Q: How does a nanobody grip a surface that mixes greasy side chains with exposed backbone and scattered charges? The target is a regulatory protein from Actinomycetes.

Target: MRTIPVNVSAFEAWLCVMLPEPRVANPDTGELRKDRETGQTMYSVGVCAIQGRNSSVIQVTVVGEPQGLILGAPVRVSDLEATPWDRDGRSGVAWRASALAPMQAPAGGRPSSSSAASAGPGATSRGEAR

Starting nanobody: QVQLQESGGGLVQAGGSLRLSCAASGRTLGINSNGWYRQAPGKERELVATILIVGLTHYADSVRGRFTIARDNAKNTVYLQMNSLNPEDTAVYYCNALQIYLRRNKVNLYWGQGTQVTVSS

A: It has to cover the nonpolar patches without stranding polar groups. The target offers Leu15, Val17, Met18 and Ile50 on strands, a loop from Ile70 to Pro74, and the charged Glu12 and Arg53. All structures and outcomes here are computed predictions, plausible but untested. Numbering is sequential along each chain, not by antibody convention. Substitutions are always in the binder, and each candidate is compared with the current lead, initially the starting nanobody.

Q: Is the Ile53→Phe, Leu98→Ile candidate a weaker or stronger partner for the target?

A: Far weaker, the prediction says. In CDR3, Leu98 lies against the target's Leu15 and Val17, whereas isoleucine, branching nearer the backbone, reaches only Leu15. Position 53 in CDR2 makes no lasting contact either way, though it may share the blame.

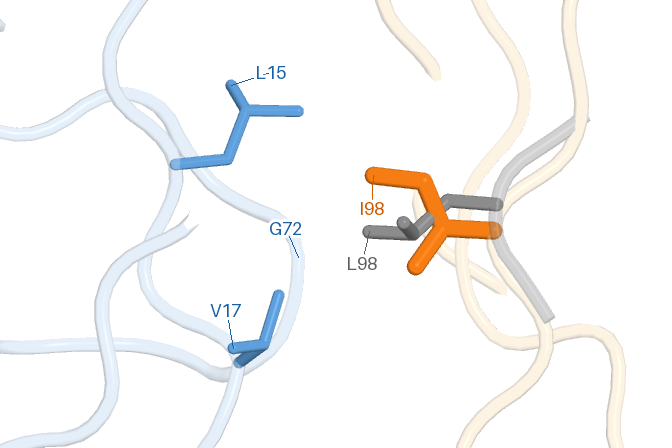
Leu98→Ile beside Leu15, Val17 and Gly72, with the old side chain gray, the new orange and target residues blue. Here and below, any dashes link polar atoms that lie close in one sampled model; some don't hold up in repeat predictions, and the text doesn't count them.

Q: Should Thr57→His with Ile100→Tyr go into the affinity-maturation round?

A: No; the pair is predicted to undermine binding severely. Thr57 in CDR2 has no regular partner, while Ile100 in CDR3 rests on the target's Val17 and Leu71. A tyrosine ring may fit poorly there, but the candidate cannot be placed reliably.

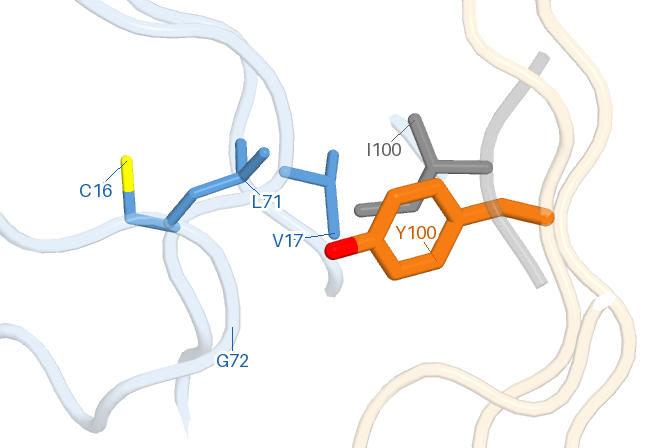
Ile100→Tyr near the target's Val17 and Leu71.

Q: Briefly, how do Ser33→Glu and Leu52→Ile change binding?

A: They erode predicted binding badly. Ser33 in CDR1 hydrogen-bonds to the backbone of the target's Gly72, and Leu52 in CDR2 covers Ile70, Gly72 and Ala73. No dependable arrangement emerges, though a long, charged glutamate seems ill suited to such close quarters.

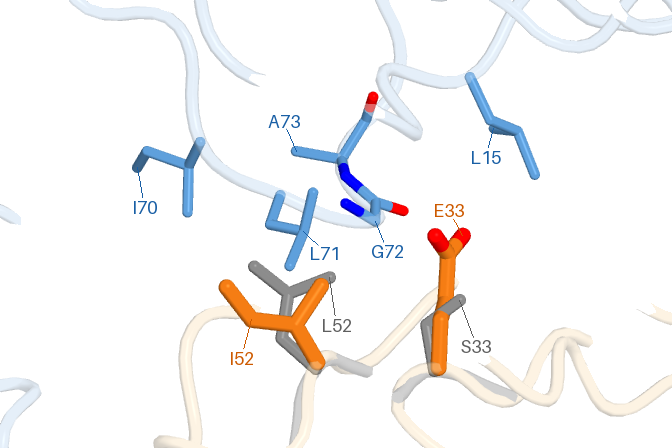
Leu52→Ile and Ser33→Glu, overlaid on the earlier pose, by the target's Ile70, Gly72 and Ala73.

Q: Does Leu56→Lys with Leu109→Phe make a weaker or stronger partner?

A: Weaker, in the model. Lysine in CDR2 leans on the target's Ile70, which Leu56 only grazes. Phenylalanine in CDR3 keeps leucine's contact with the target's Ile50 and adds Leu15 and Ser55. The binder shifts, and these added contacts leave the decline unexplained.

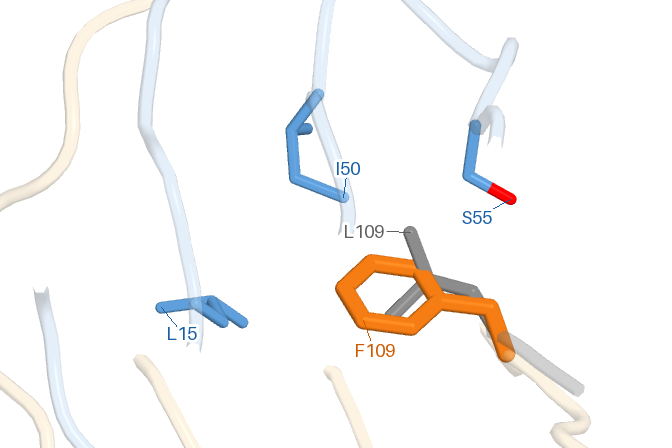
Leu109→Phe with the target's Leu15, Ile50 and Ser55.

Q: Do Leu52→Ile and Ile100→Tyr belong in the maturation round?

A: No; expected binding falls sharply. The original residues flank the target's Leu71, one along its loop and the other toward Val17. Both replacements stay largely nonpolar, so shape may be the trouble, but the complex is too uncertain to tell.

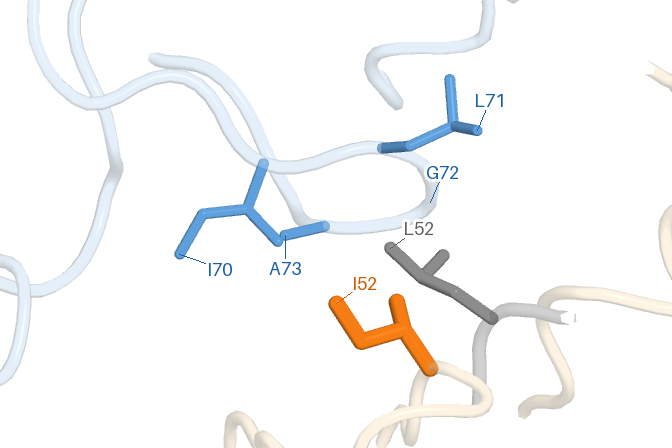
Leu52→Ile beside the target's Ile70, Leu71, Gly72 and Ala73.

Q: What do Asn32→Asp and Asn105→Arg do to binding?

A: They boost predicted binding, and this candidate becomes the current lead. In CDR1, aspartate gives up Asn32's contact with the target's Leu71 and its hydrogen bond to Gly72. In CDR3, arginine lies on the target's Met18, as asparagine does. The binder resettles, bringing its Leu47 onto Pro74 and easing its Leu98 away from Leu15. These contacts do not clearly explain the gain.

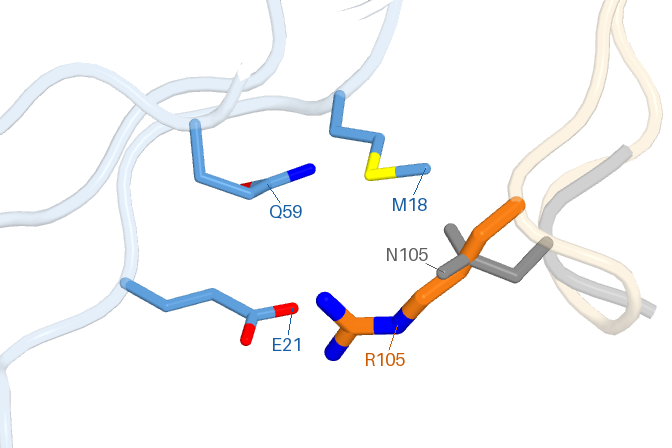
Asn105→Arg near the target's Met18, Glu21 and Gln59.

Q: Is the Ser33→Asn, His58→Ser candidate weaker or stronger?

A: Weaker, by prediction. Asparagine keeps the hydrogen bond to the target's Gly72 but loses serine's snug fit against it. In CDR2, His58 spans the target's Ala73 and Pro74, while serine reaches only Pro74. Either loss could loosen the hold on this loop.

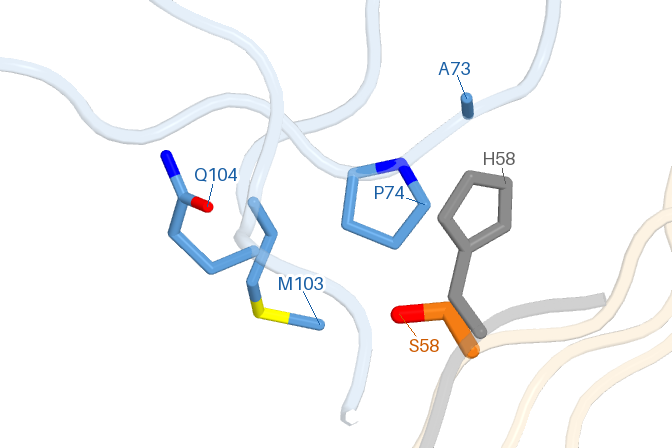
His58→Ser by the target's Ala73 and Pro74.

Q: Should Ser33→Trp with Tyr59→Glu go forward?

A: No; modelled binding suffers greatly, and no credible placement is found. Tyr59 in CDR2 bonds to the target's Gln104 through backbone, which glutamate could in principle also do. Tryptophan is the likelier culprit, being far bulkier than the serine against the target's Gly72.

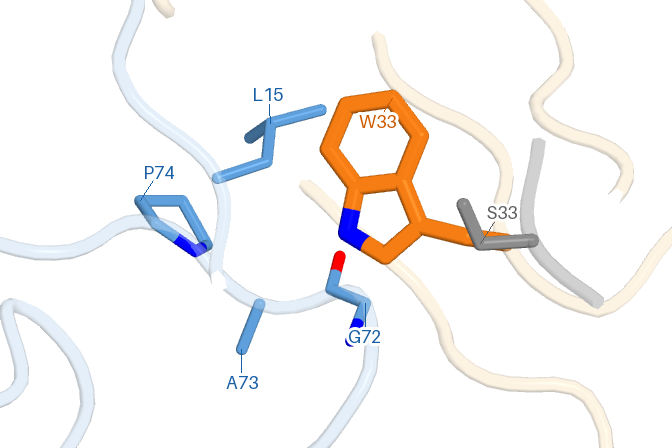
Ser33→Trp near the target's Gly72, Ala73 and Pro74.

Q: How do Thr50→Val and Leu98→Ala affect binding?

A: They erode it heavily in the prediction. Valine in CDR2 keeps threonine's contact with the target's Pro74 but lacks its hydroxyl. Alanine forfeits Leu98's light touch on the target's Leu15, Val17 and Gly72, perhaps leaving a gap. The binder's Val107 picks up Cys48, apparently without compensating.

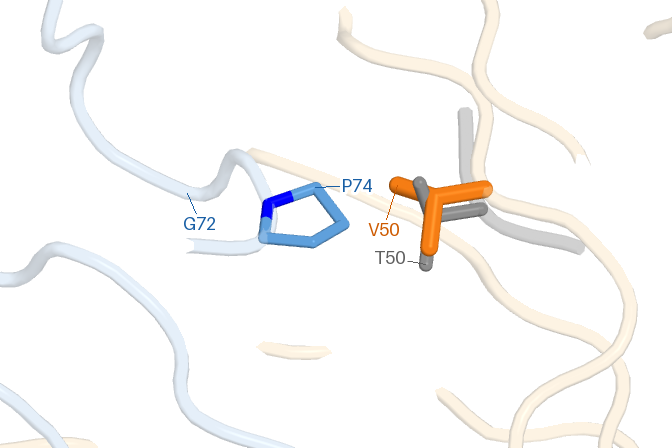
Thr50→Val beside the target's Gly72 and Pro74.

Q: Is the Leu102→Gly, Arg105→Val candidate a weaker or stronger partner?

A: Apparently neither; predicted binding is about level, so the current lead stays. Glycine in CDR3 surrenders Leu102's contacts with the target's Met18 and Leu71. Valine keeps Met18 and adds Val17 and Val57, while a shift returns the binder's Leu98 to Leu15. Nonpolar gains may offset the losses.

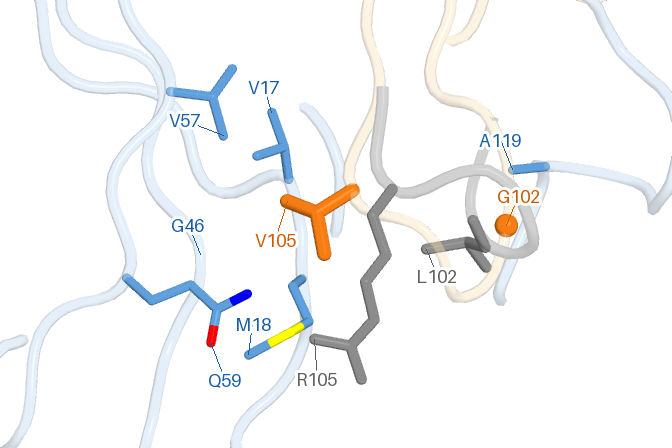
Arg105→Val and Leu102→Gly near the target's Val17, Met18 and Val57, with the old binder overlaid on the new pose.

Q: Should Leu52→Asn with Val54→Thr enter the maturation round?

A: Yes; the pair is predicted to boost binding and becomes the current lead. Leucine merely covers the target's loop, whereas asparagine hydrogen-bonds to the Leu71 backbone and still touches Gly72, plausibly satisfying a polar group. Position 54 in CDR2 stays clear of the target. As the binder moves, its Leu56 meets Ile70, its Leu109 gains Ser55 and its Leu47 leaves Pro74.

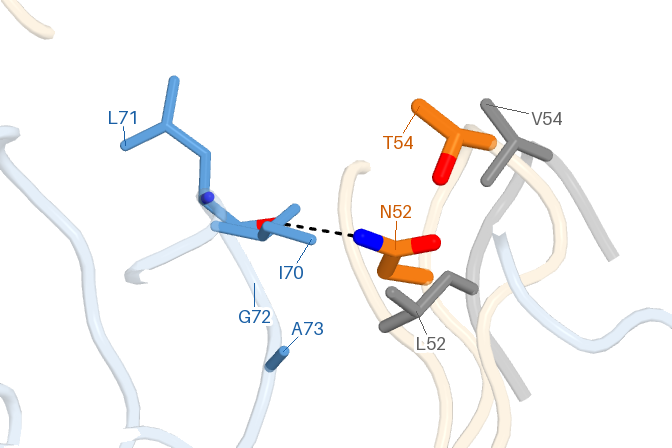
Leu52→Asn and Val54→Thr near the target's Ile70, Leu71 and Gly72.

Q: How do His58→Phe and Leu102→Pro change binding?

A: They boost computed binding, and both carry forward into the current lead. Phenylalanine covers the target's Pro74 and Met103, as histidine does, but its nonpolar ring may suit them better. Proline only brushes the target's Val17 and Met18, giving up leucine's hold on Met18 and Leu71, yet could stiffen CDR3. The binder adjusts, and its Arg105 reaches Gln59. Neither substitution can claim sole credit.

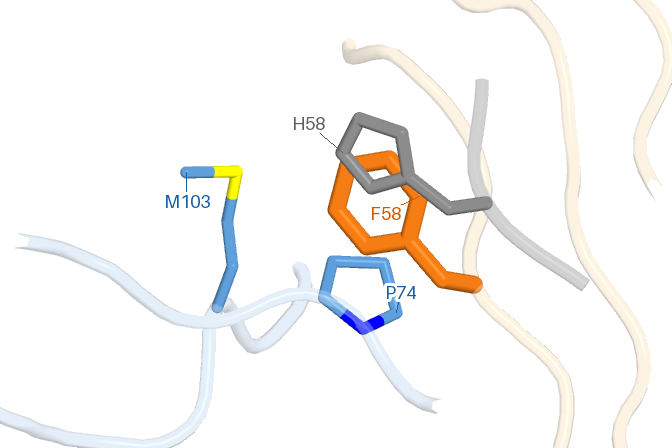
His58→Phe with the target's Pro74 and Met103.

Q: Does Leu98→Ile with Val107→Ser give a weaker or stronger partner?

A: Much weaker, the model suggests. Isoleucine meets the target's Leu15 more firmly, but serine in CDR3 trades valine's contacts with Val17 and Val57 for a hydrogen bond to Ser55, probably a poor exchange on a greasy strand. The shifted binder also loses Thr50's contact with the target's Pro74 and Trp111's with Arg53.

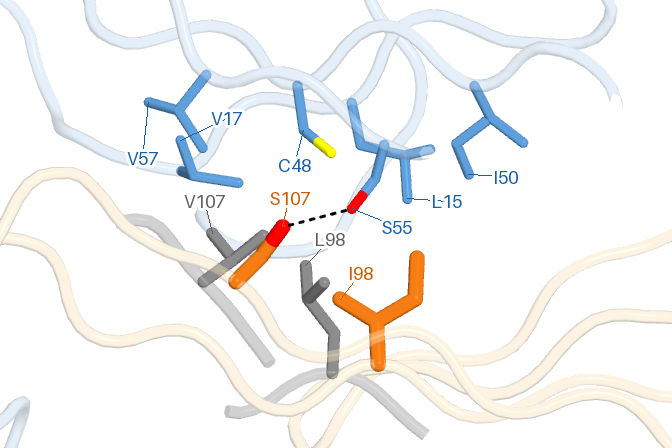
Val107→Ser and Leu98→Ile by the target's Leu15, Val17, Ser55 and Val57.

Q: Are Asn52→Leu and Arg105→Asn worth taking into maturation?

A: No; these reversions are expected to undermine binding. Leucine touches the target's Gly72 and Ala73 but cannot bond to Leu71. Asn105 hydrogen-bonds to the target's Gln59 but leaves Met18. The binder moves, gaining nonpolar contacts along the loop while its Ser33 parts from Gly72 and its Leu56 from Ile70. The lost backbone bonds may matter more.

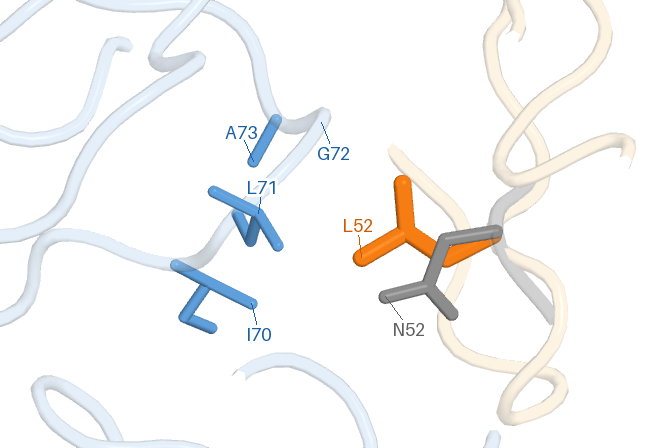
Asn52→Leu by the target's Leu71, Gly72 and Ala73, with the old binder overlaid on the new pose.

Q: What happens to binding with Phe58→Ile and Ile100→Tyr?

A: It erodes steeply in the prediction. Ile58 keeps the target's Pro74 but swaps Met103 for Gln104, and Tyr100 touches only Val17, like isoleucine. The binder's Leu47 moves onto Pro74 and Met103, while its Tyr37 loses Glu12 and its Trp111 loses Ile50. The altered shapes may be tilting the framework out of place.

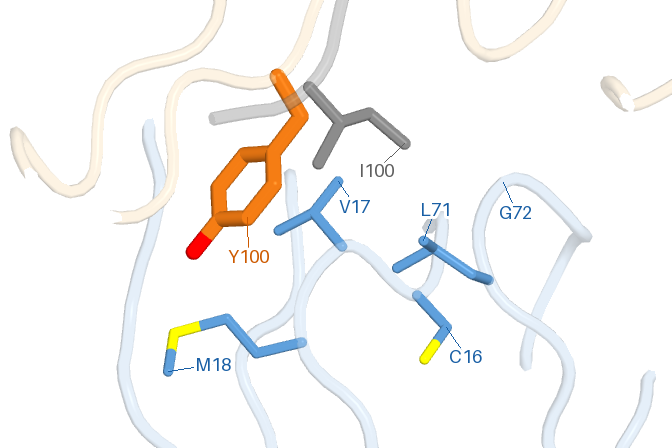
Ile100→Tyr near the target's Val17, Met18 and Leu71.

Q: Is the Thr50→Ala, Ile51→Tyr candidate weaker or stronger?

A: Weaker, as modelled. Alanine still meets the target's Pro74, and position 51 in CDR2 has no stable partner before or after. The binder shifts, but the contacts offer no explanation.

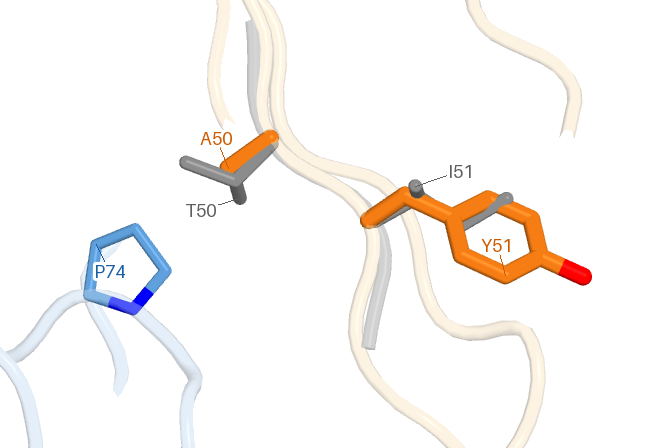
Thr50→Ala and Ile51→Tyr near the target's Pro74, with the old binder overlaid on the new pose.

Q: Should Asn52→Leu with Pro102→Met go into the round?

A: No; predicted binding declines. Leucine spreads over the target's Ile70, Gly72 and Ala73, and methionine reaches Met18 and Leu71. But the bond to Leu71 disappears, and as the binder shifts, so does its Ser33 bond to Gly72. Its Leu56 leaves Ile70 and its Phe58 leaves Met103. Again, added nonpolar contact seems a poor substitute for backbone bonds.

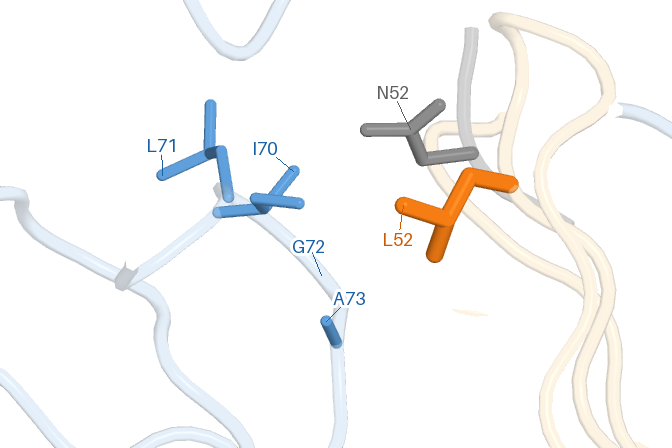
Asn52→Leu beside the target's Ile70, Leu71, Gly72 and Ala73.

Q: How do Ile100→Pro and Leu109→Lys change binding?

A: They erode predicted binding drastically, leaving no trustworthy complex. Ile100 rests on the target's Val17, and Leu109 on Ile50 and Ser55. Proline may distort CDR3, while lysine would bring charge to a largely nonpolar patch.

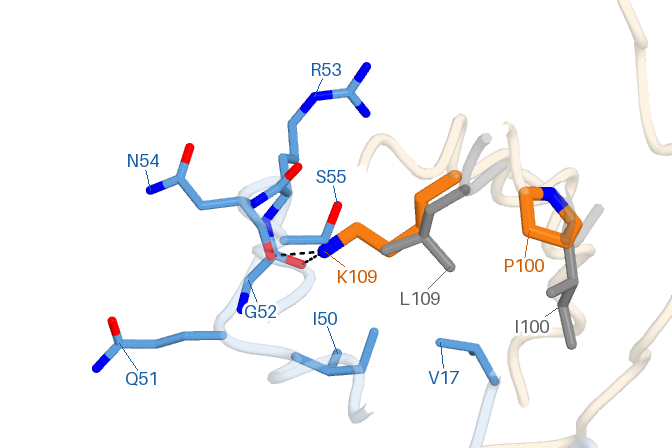
Leu109→Lys and Ile100→Pro near the target's Val17, Ile50 and Ser55.

Q: Which design comes out best overall?

A: The one combining Asn32→Asp, Leu52→Asn, Val54→Thr, His58→Phe, Leu102→Pro and Asn105→Arg. It is predicted to bind far better than the start, with a confidently modelled interface.

Final nanobody: QVQLQESGGGLVQAGGSLRLSCAASGRTLGIDSNGWYRQAPGKERELVATINITGLTFYADSVRGRFTIARDNAKNTVYLQMNSLNPEDTAVYYCNALQIYPRRRKVNLYWGQGTQVTVSS

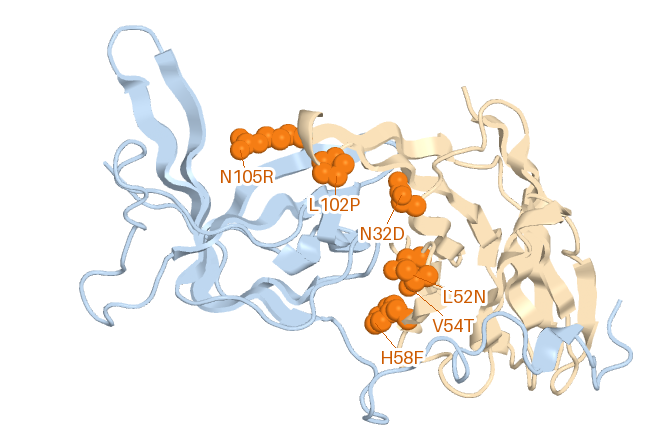
The final complex, with the target pale blue, the binder pale orange and side chains that differ from the start as orange spheres.

Q: What does this target want from a binder?

A: The predictions favor compact polar side chains along its loop backbone: the binder's Ser33 bonding to Gly72, and Asn52 to Leu71. Beside them, they favor Phe58 over the target's Pro74 and Met103, with Thr50 also on Pro74 and Leu56 on Ile70.

On the strands, they favor aliphatic binder residues: Ile100 on Val17, Val107 on Val17 and Val57, Leu109 on Ile50, and Leu98 left intact nearby. Arg105 lies along the target's Met18 and Gln59, while position 102 seems to need little contact.

The binder's framework contributes too, though its substitution is untested: Arg45 forms a salt bridge with Glu12, Tyr37 covers Glu12 and Ala13, Trp111 meets Ile50 and Arg53, and Arg64 lies against Ala105 and Pro106.

Since substitutions come in pairs, individual blame is uncertain. Still, the predictions disfavor larger residues at binder position 33, tyrosine or proline at 100, serine at 107, phenylalanine or lysine at 109, and trading the loop's backbone hydrogen bonds for more greasy contact.